# Substitutions in a minibinder against thioredoxin domain-containing protein 17

The target was thioredoxin domain-containing protein 17 from Spirurina.

Target sequence: MVFNRKKVEGFNELNTVLNEHKDRIIILFTGSKNDGKNWCPDCVQAEPIIEKVIEKIVSSDDTDLTFIECGVGQRTDWKDQKNAFRTDERFKLKEIPTLMDYNNKAKKLSGEQCANELLVEELFLED

Starting binder: QKHHNKNEIFELSTKGSNGKTATFLVKNPDALEEIRRRLRDMGFSSKDVIRFLQYILDVLQAAQ

The predicted pose of the binder on its target:
């Protein structure tokens, strides 16, 4: 039973962590923080819900899981359509927050769906 | 505007990768927990469950 939590900032750091881990990976793509504040209101709304679900999973589940919190940049970086998170074939993000099962990318929540506890729980569950 | 429709009950269906079809009458988000449970009991994959729950929420939000 191994639970790994990683915080990365930007595309290069994310790729480094992805290359290091072979277990199940769930990624939260979120706005980058300035002085502890996330510029993305939907991301702020989702954070406590996602944390609540993680606490349930860690305390009651026997699963190997790596959870990555990934900052996609400041607002101006995110608004740039050339942002690597928008263009990379693995991600193709259209909005944030996005919560994604990296091993099963069809399992993805975006926007205010990331603040729905039932959906977030379902995303963390395995088949 | 978006609240013109007085219909408060939606009949929503999903066909899963398990080959099964499930249909539910949905009025509001309170039904989602039971729908999730029933889909899992019917053998729908987590991918199919999350996709259908997302669809239900989109329908309910559009009707507001």
């Amino acid at each position: 039973m191994v639970f790994n939590r990683k915080k990365v900032e930007g595309f290069n750091e994310l790729n480094t962590v992805l290359n290091e881990h072979k277990d199940r990976i769930i990624i939260l793509f979120t706005g980058s923080k300035n002085d502890g504040k996330n510029w993305c209101p939907d991301c702020v709304q989702a954070e406590p819900i996602i944390e609540k679900v993680i606490e349930k999973i860690v305390s009651s589940d026997d699963t190997d899981l790596t959870f990555i919190e990934c900052g996609v940049g400041q607002r101006t970086d995110w608004k740039d359509q050339k942002n690597a998170f928008r263009t990379d074939e693995r991600f193709k993000l259209k909005e944030i927050p996005t919560l994604m099962d990296y091993n099963n990318k069809a399992k993805k929540l975006s926007g205010e769906q990331c603040a729905n506890e039932l959906l977030v729980e379902e995303l963390f569950l395995e088949d | 505007q978006k609240h013109h429709n007085k219909n408060e009950i939606f009949e929503l269906s999903t066909k899963g990768s398990n080959g099964k079809t499930a249909t539910f009458l949905v009025k509001n988000p309170d039904a989602l927990e039971e729908i999730r449970r029933r889909l899992r009991d019917m053998g729908f994959s987590s991918k199919d469950v999350i996709r259908f729950l997302q669809y239900i929420l989109d329908v309910l939000q559009a009707a507001q």

All structures and binding outcomes below were computed, and none was measured in an assay.

## Design 1: Q54E

Q54E was flagged for lower predicted affinity than the start, which remained the incumbent. On binder helix 2, Gln54 had hydrogen-bonded to the target's Gln113 and Lys108 backbone while resting against Leu109 and Leu119. The variant could not be placed reliably, perhaps because a charge is costly to bury beside leucines.

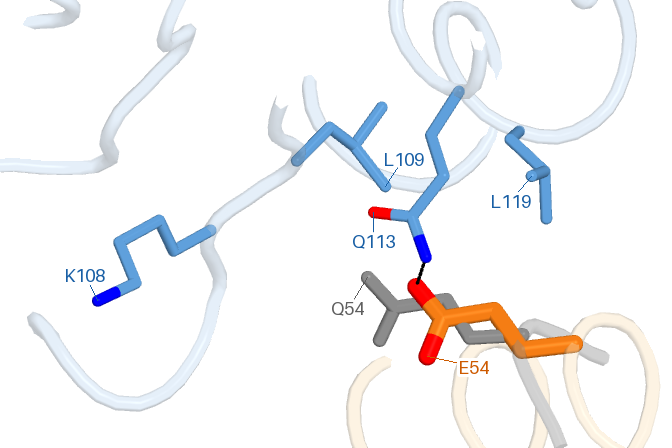
Q54E, with the old side chain in gray, the new one in orange, and target Lys108, Leu109, Gln113 and Leu119 in blue. Only one of the repeated predictions is pictured each time, with dashes for its possible hydrogen bonds; some don't hold up in repeat predictions, and the text doesn't count them.

## Design 2: L32R

When L32R was introduced, the modelled complex was weaker. Leu32, on binder helix 1, had only grazed target Leu118. No dependable binding geometry emerged, so a mismatch between the long, charged arginine and that nonpolar spot was only a possibility.

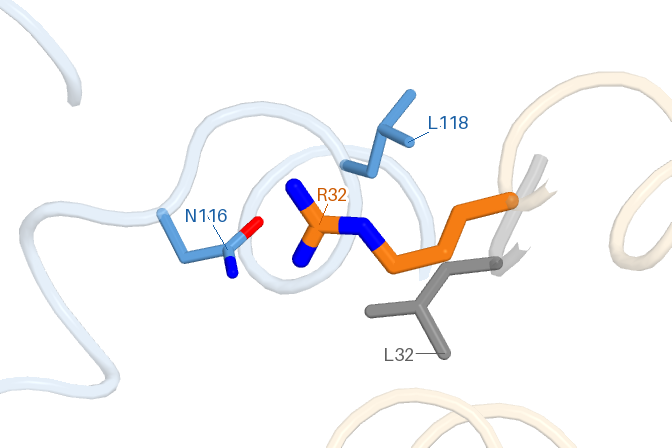
L32R with target Asn116 and Leu118.

## Design 3: R36E

With R36E, the binder was predicted to bind far less tightly. Arg36, on binder helix 1, had formed salt bridges with target Glu121 and Glu122. Reversing its charge probably turned attraction into repulsion, and the variant's placement was uncertain.

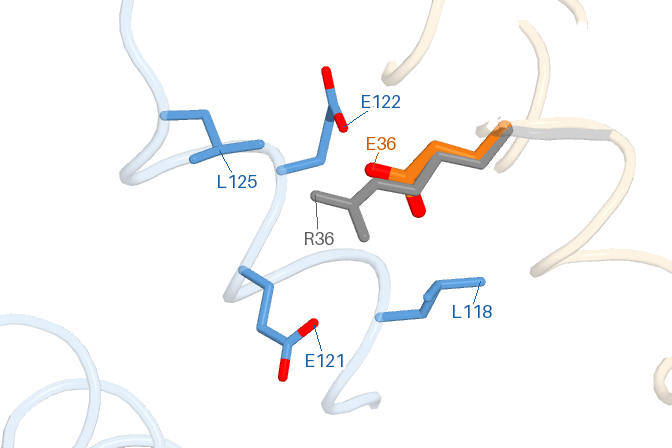
R36E laid onto the earlier design's pose, with target Leu118, Glu121, Glu122 and Leu125.

## Design 4: I50Y

Under I50Y, computed affinity moved downward. Ile50, on binder helix 2, had nestled against target Leu109, Glu122 and Leu123. Tyrosine may have been too bulky for that space, although there was no trustworthy structure to confirm it.

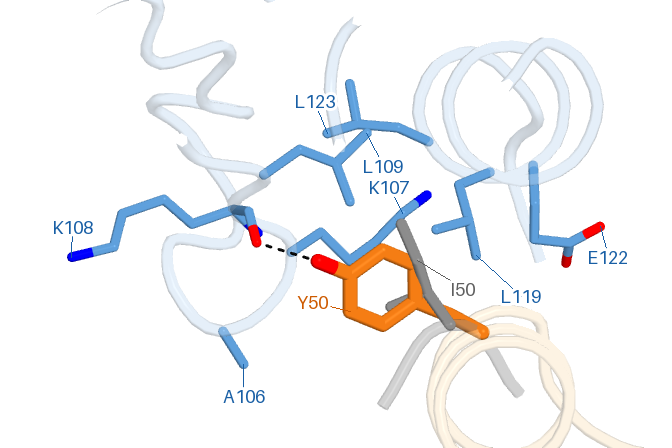
I50Y with target residues including Lys107, Leu109, Glu122 and Leu123.

## Design 5: L57Y

The L57Y variant's predicted binding roughly paralleled the incumbent's, and it was not kept. On binder helix 2, Leu57 had lain against target Leu119, whereas tyrosine met target Gln113. Binder Ser46 gained a hydrogen bond to the target's Leu125 backbone, and binder Lys47 lost contact with target Lys107. These exchanges may have cancelled out.

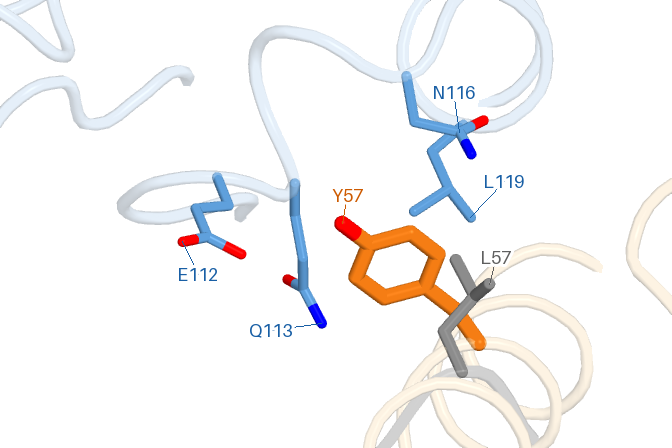
L57Y with target Glu112, Gln113, Asn116 and Leu119.

## Design 6: K47S

K47S registered a large rise in predicted affinity and became the incumbent. Lys47, early in binder helix 2, had leaned on target Ala106 and Lys107, while serine hydrogen-bonded to target Asn104. The gain may have come from that bond or from removing a long, positive side chain from beside a target lysine.

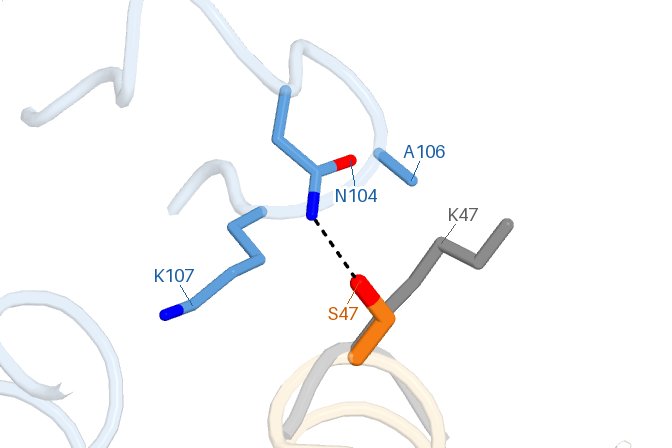
K47S with target Asn104, Ala106 and Lys107.

## Design 7: L57V

When L57V was added to the K47S incumbent, the predicted complex was weaker. Leucine had sat against target Leu119, but the shorter valine only brushed it and Asn116, suggesting that reach mattered. Binder Arg36 also lost its salt bridge to target Glu121, although binder Arg40 gained contact with target Leu125.

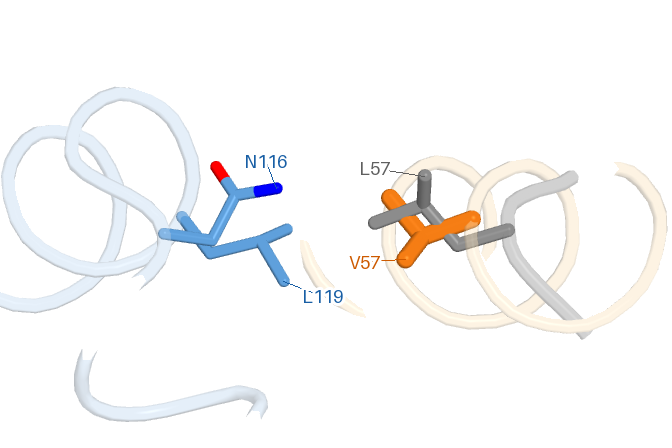
L57V with target Asn116 and Leu119.

## Design 8: R36M

With R36M, the modelled binder held the target less tightly. Methionine still touched target Glu122 but could not replace arginine's salt bridges, and binder Gln54 lost contact with target Leu119. Together with the larger loss from glutamate, this pointed to a preference for positive charge here.

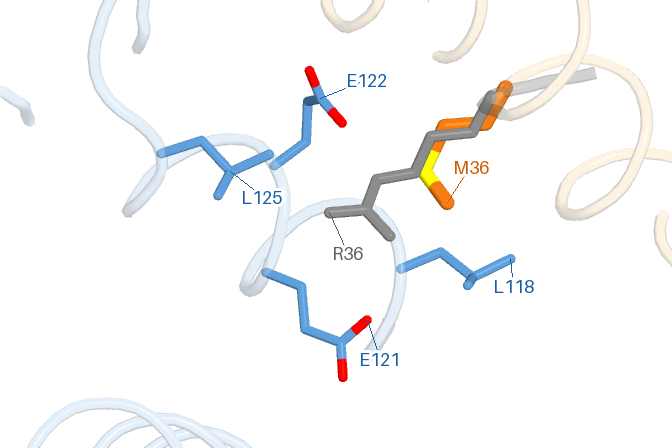
R36M with target Leu118, Glu121, Glu122 and Leu125.

## Design 9: S45H

Under S45H, predicted affinity hardly moved, and the incumbent stayed. Ser45, in a binder loop, had scarcely reached target Asp127, whereas histidine lay against it and formed a hydrogen bond. Binder Arg36 gained contact with target Leu118, and binder Ser47 traded its bond to target Asn104 for contact with Lys107. The added contacts brought no net benefit.

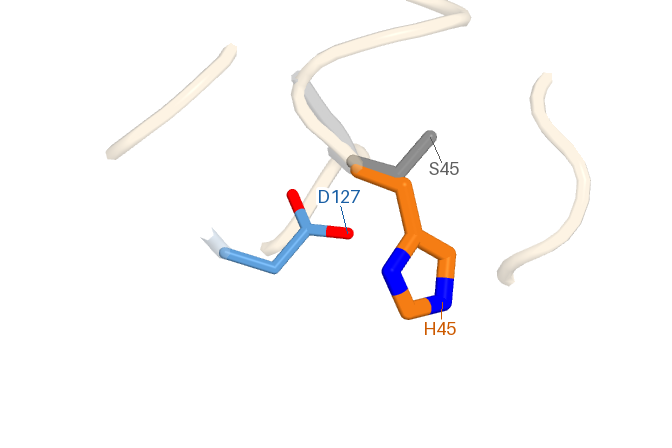
S45H with target Asp127.

## Design 10: S46I

The S46I variant's computed binding fell far short of the incumbent's. At the start of binder helix 2, Ser46 had hydrogen-bonded to target Lys107 and to both the side chain and backbone of Glu122. Isoleucine gave no reliable bound arrangement, plausibly because its branched, nonpolar side chain could not satisfy those polar groups.

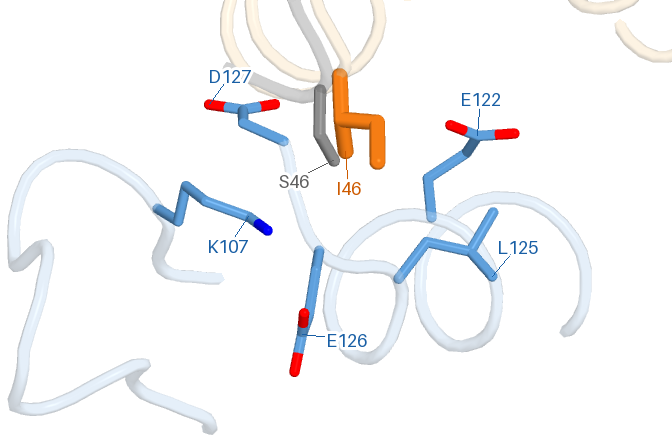
S46I with target Lys107, Glu122, Leu125, Glu126 and Asp127.

## Design 11: E33V

E33V came back essentially flat in predicted affinity and was not carried forward. At this position on binder helix 1, glutamate and valine both rested on target Leu118, suggesting that the contact did not depend on charge.

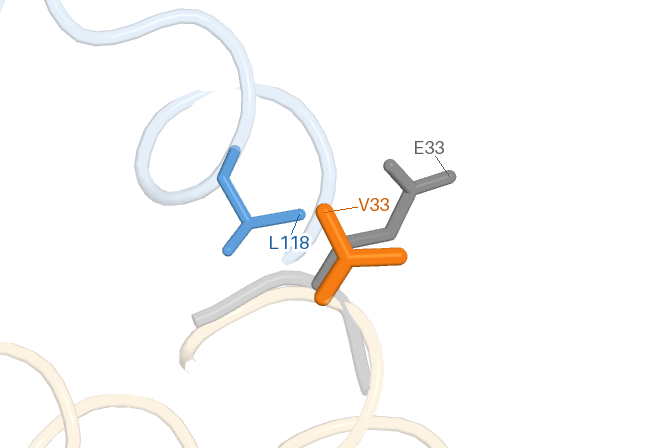
E33V with target Leu118.

## Design 12: V49L

When V49L was introduced, the computed complex was weaker. Val49, on binder helix 2, had pressed against target Glu122, and leucine did too. The contacts did not explain the loss.

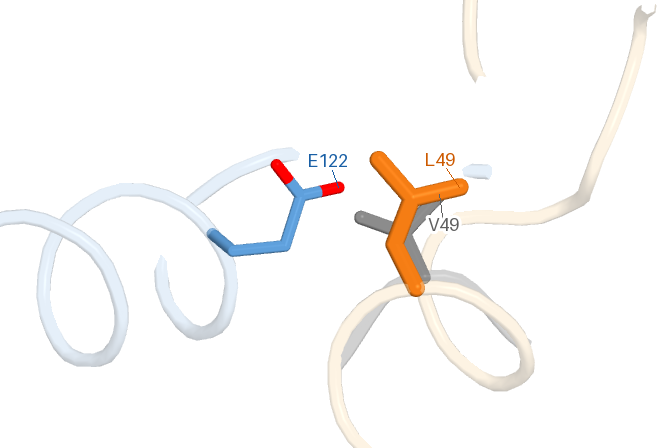
V49L with target Glu122.

## Design 13: V49Y

With V49Y, the binder was expected to bind far less tightly. Valine's contact with target Glu122 gave way to a complex that could not be modelled with confidence. The penalty grew from leucine to tyrosine, suggesting that there was little spare room here.

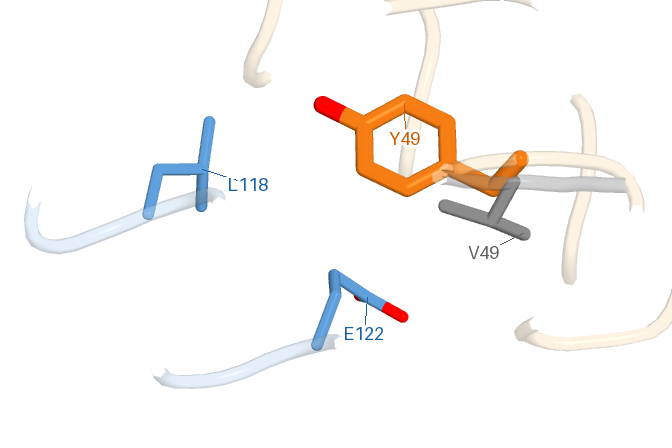
V49Y with target Leu118 and Glu122.

## Design 14: Q54I

Under Q54I, predicted affinity moved upward, and the substitution joined K47S in the incumbent. Isoleucine gave up glutamine's hydrogen bonds and its contact with target Leu109, but stayed against Gln113 and Leu119. Binder Arg36 and Leu53 both gained contact with target Leu118, and Arg36 also settled against target Glu122. A nonpolar side chain seemed to suit this leucine-rich patch, consistent with the earlier loss from glutamate.

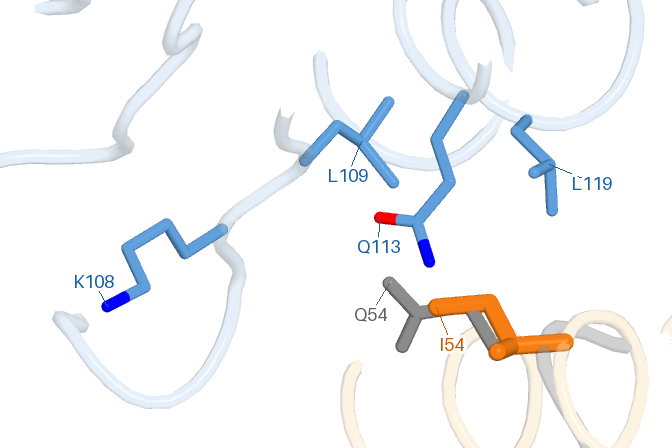
Q54I with target Lys108, Leu109, Gln113 and Leu119.

## Design 15: L32Y

The L32Y variant's predicted binding underperformed the incumbent's by a wide margin. Tyrosine made fuller contact with target Leu118 than leucine had, but binder Arg36 and Leu53 both lost theirs. Binder Glu33 also came close to the like-charged target Glu121. The ring may have made its own contact by disturbing its neighbours.

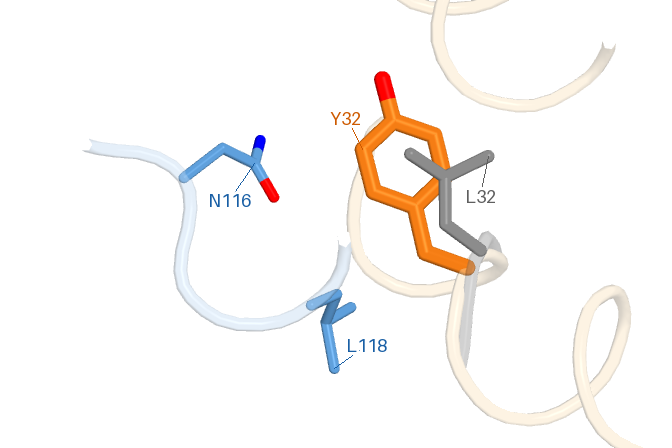
L32Y with target Asn116 and Leu118.

## Design 16: S46R

S46R was flagged for higher predicted affinity and entered the incumbent alongside K47S and Q54I. Serine's hydrogen bonds to target Lys107 and Glu122 gave way to a salt bridge with Glu122 and a hydrogen bond to the Glu126 backbone. Arginine lay along target Lys107 and Leu125 through Asp127, while its own backbone kept a bond to Asp127.

Binder Arg40, on helix 1, left target Glu122 and the Glu126 backbone to form a salt bridge with Asp127. A long, positive side chain probably suited this acidic end of the target. Binder Ser47 lost its bond to target Asn104, suggesting that this bond was dispensable.

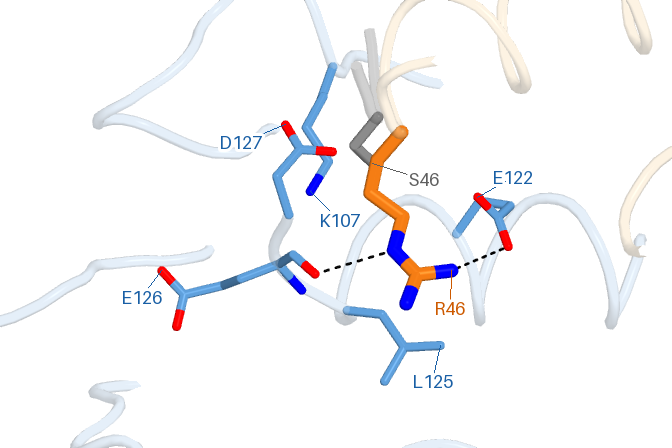
S46R with target Lys107, Glu122, Leu125, Glu126 and Asp127.

## Design 17: R46N

When R46N was introduced, the modelled complex was far weaker, so arginine stayed. Asparagine kept many of the same neighbours but offered target Glu122 a hydrogen bond in place of a salt bridge. Binder Arg40 switched from target Asp127 back to Glu122, and binder Ser47 and Leu57 regained contact with target Asn104 and Leu119, respectively. These contacts apparently could not make up for arginine's charge and reach.

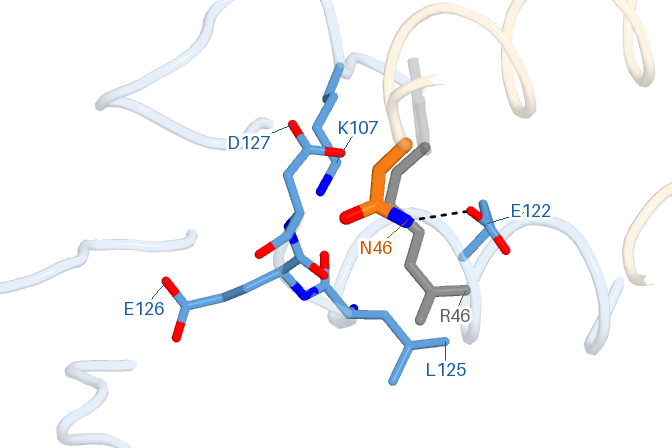
R46N with target Lys107, Glu122, Leu125, Glu126 and Asp127.

## Final design: K47S + Q54I + S46R

The best design carried K47S + Q54I + S46R. It was predicted to bind far better than the start, and its interface was modelled with confidence.

Final binder: QKHHNKNEIFELSTKGSNGKTATFLVKNPDALEEIRRRLRDMGFSRSDVIRFLIYILDVLQAAQ

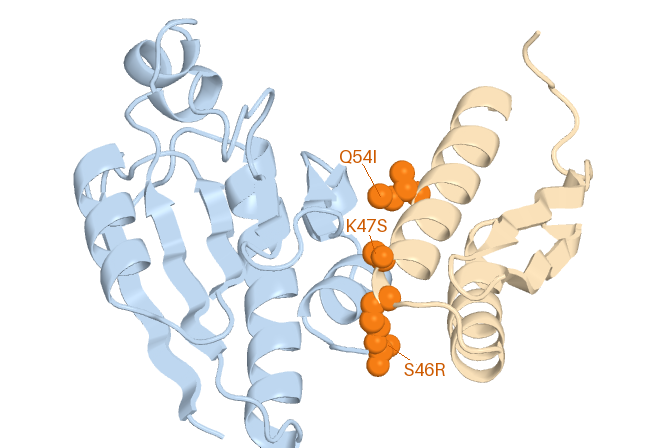
The whole final complex, with the target in pale blue, the binder in pale orange, and the side chains changed by K47S + Q54I + S46R as orange spheres.

## What the predictions favored

The predictions favored positive charge facing the target's acidic end. Binder Arg36 paired with target Glu121 and Glu122, binder Arg46 with target Glu122, and binder Arg40 with target Asp127. Beside target Ala106 and Lys107, however, a small, neutral serine was much preferred to lysine at binder position 47.

Along the rest of binder helix 2, they favored aliphatic side chains of fitting size. Val49 met target Glu122, Ile50 met target Lys107, Glu122 and Leu123, and Leu53 and Ile54 covered target Leu119. Binder Arg40 and Leu53 were never varied, so their roles were inferred from contacts alone. The binder tolerated valine at 33, histidine at 45 and tyrosine at 57 without gain.

The models argued against removing or reversing the binder's charge at 36, placing isoleucine or asparagine at 46, putting glutamate at 54, or shortening 57 to valine. They also disfavored every larger side chain tried at 32, 49 and 50, even when the new residue itself made fuller contact with the target.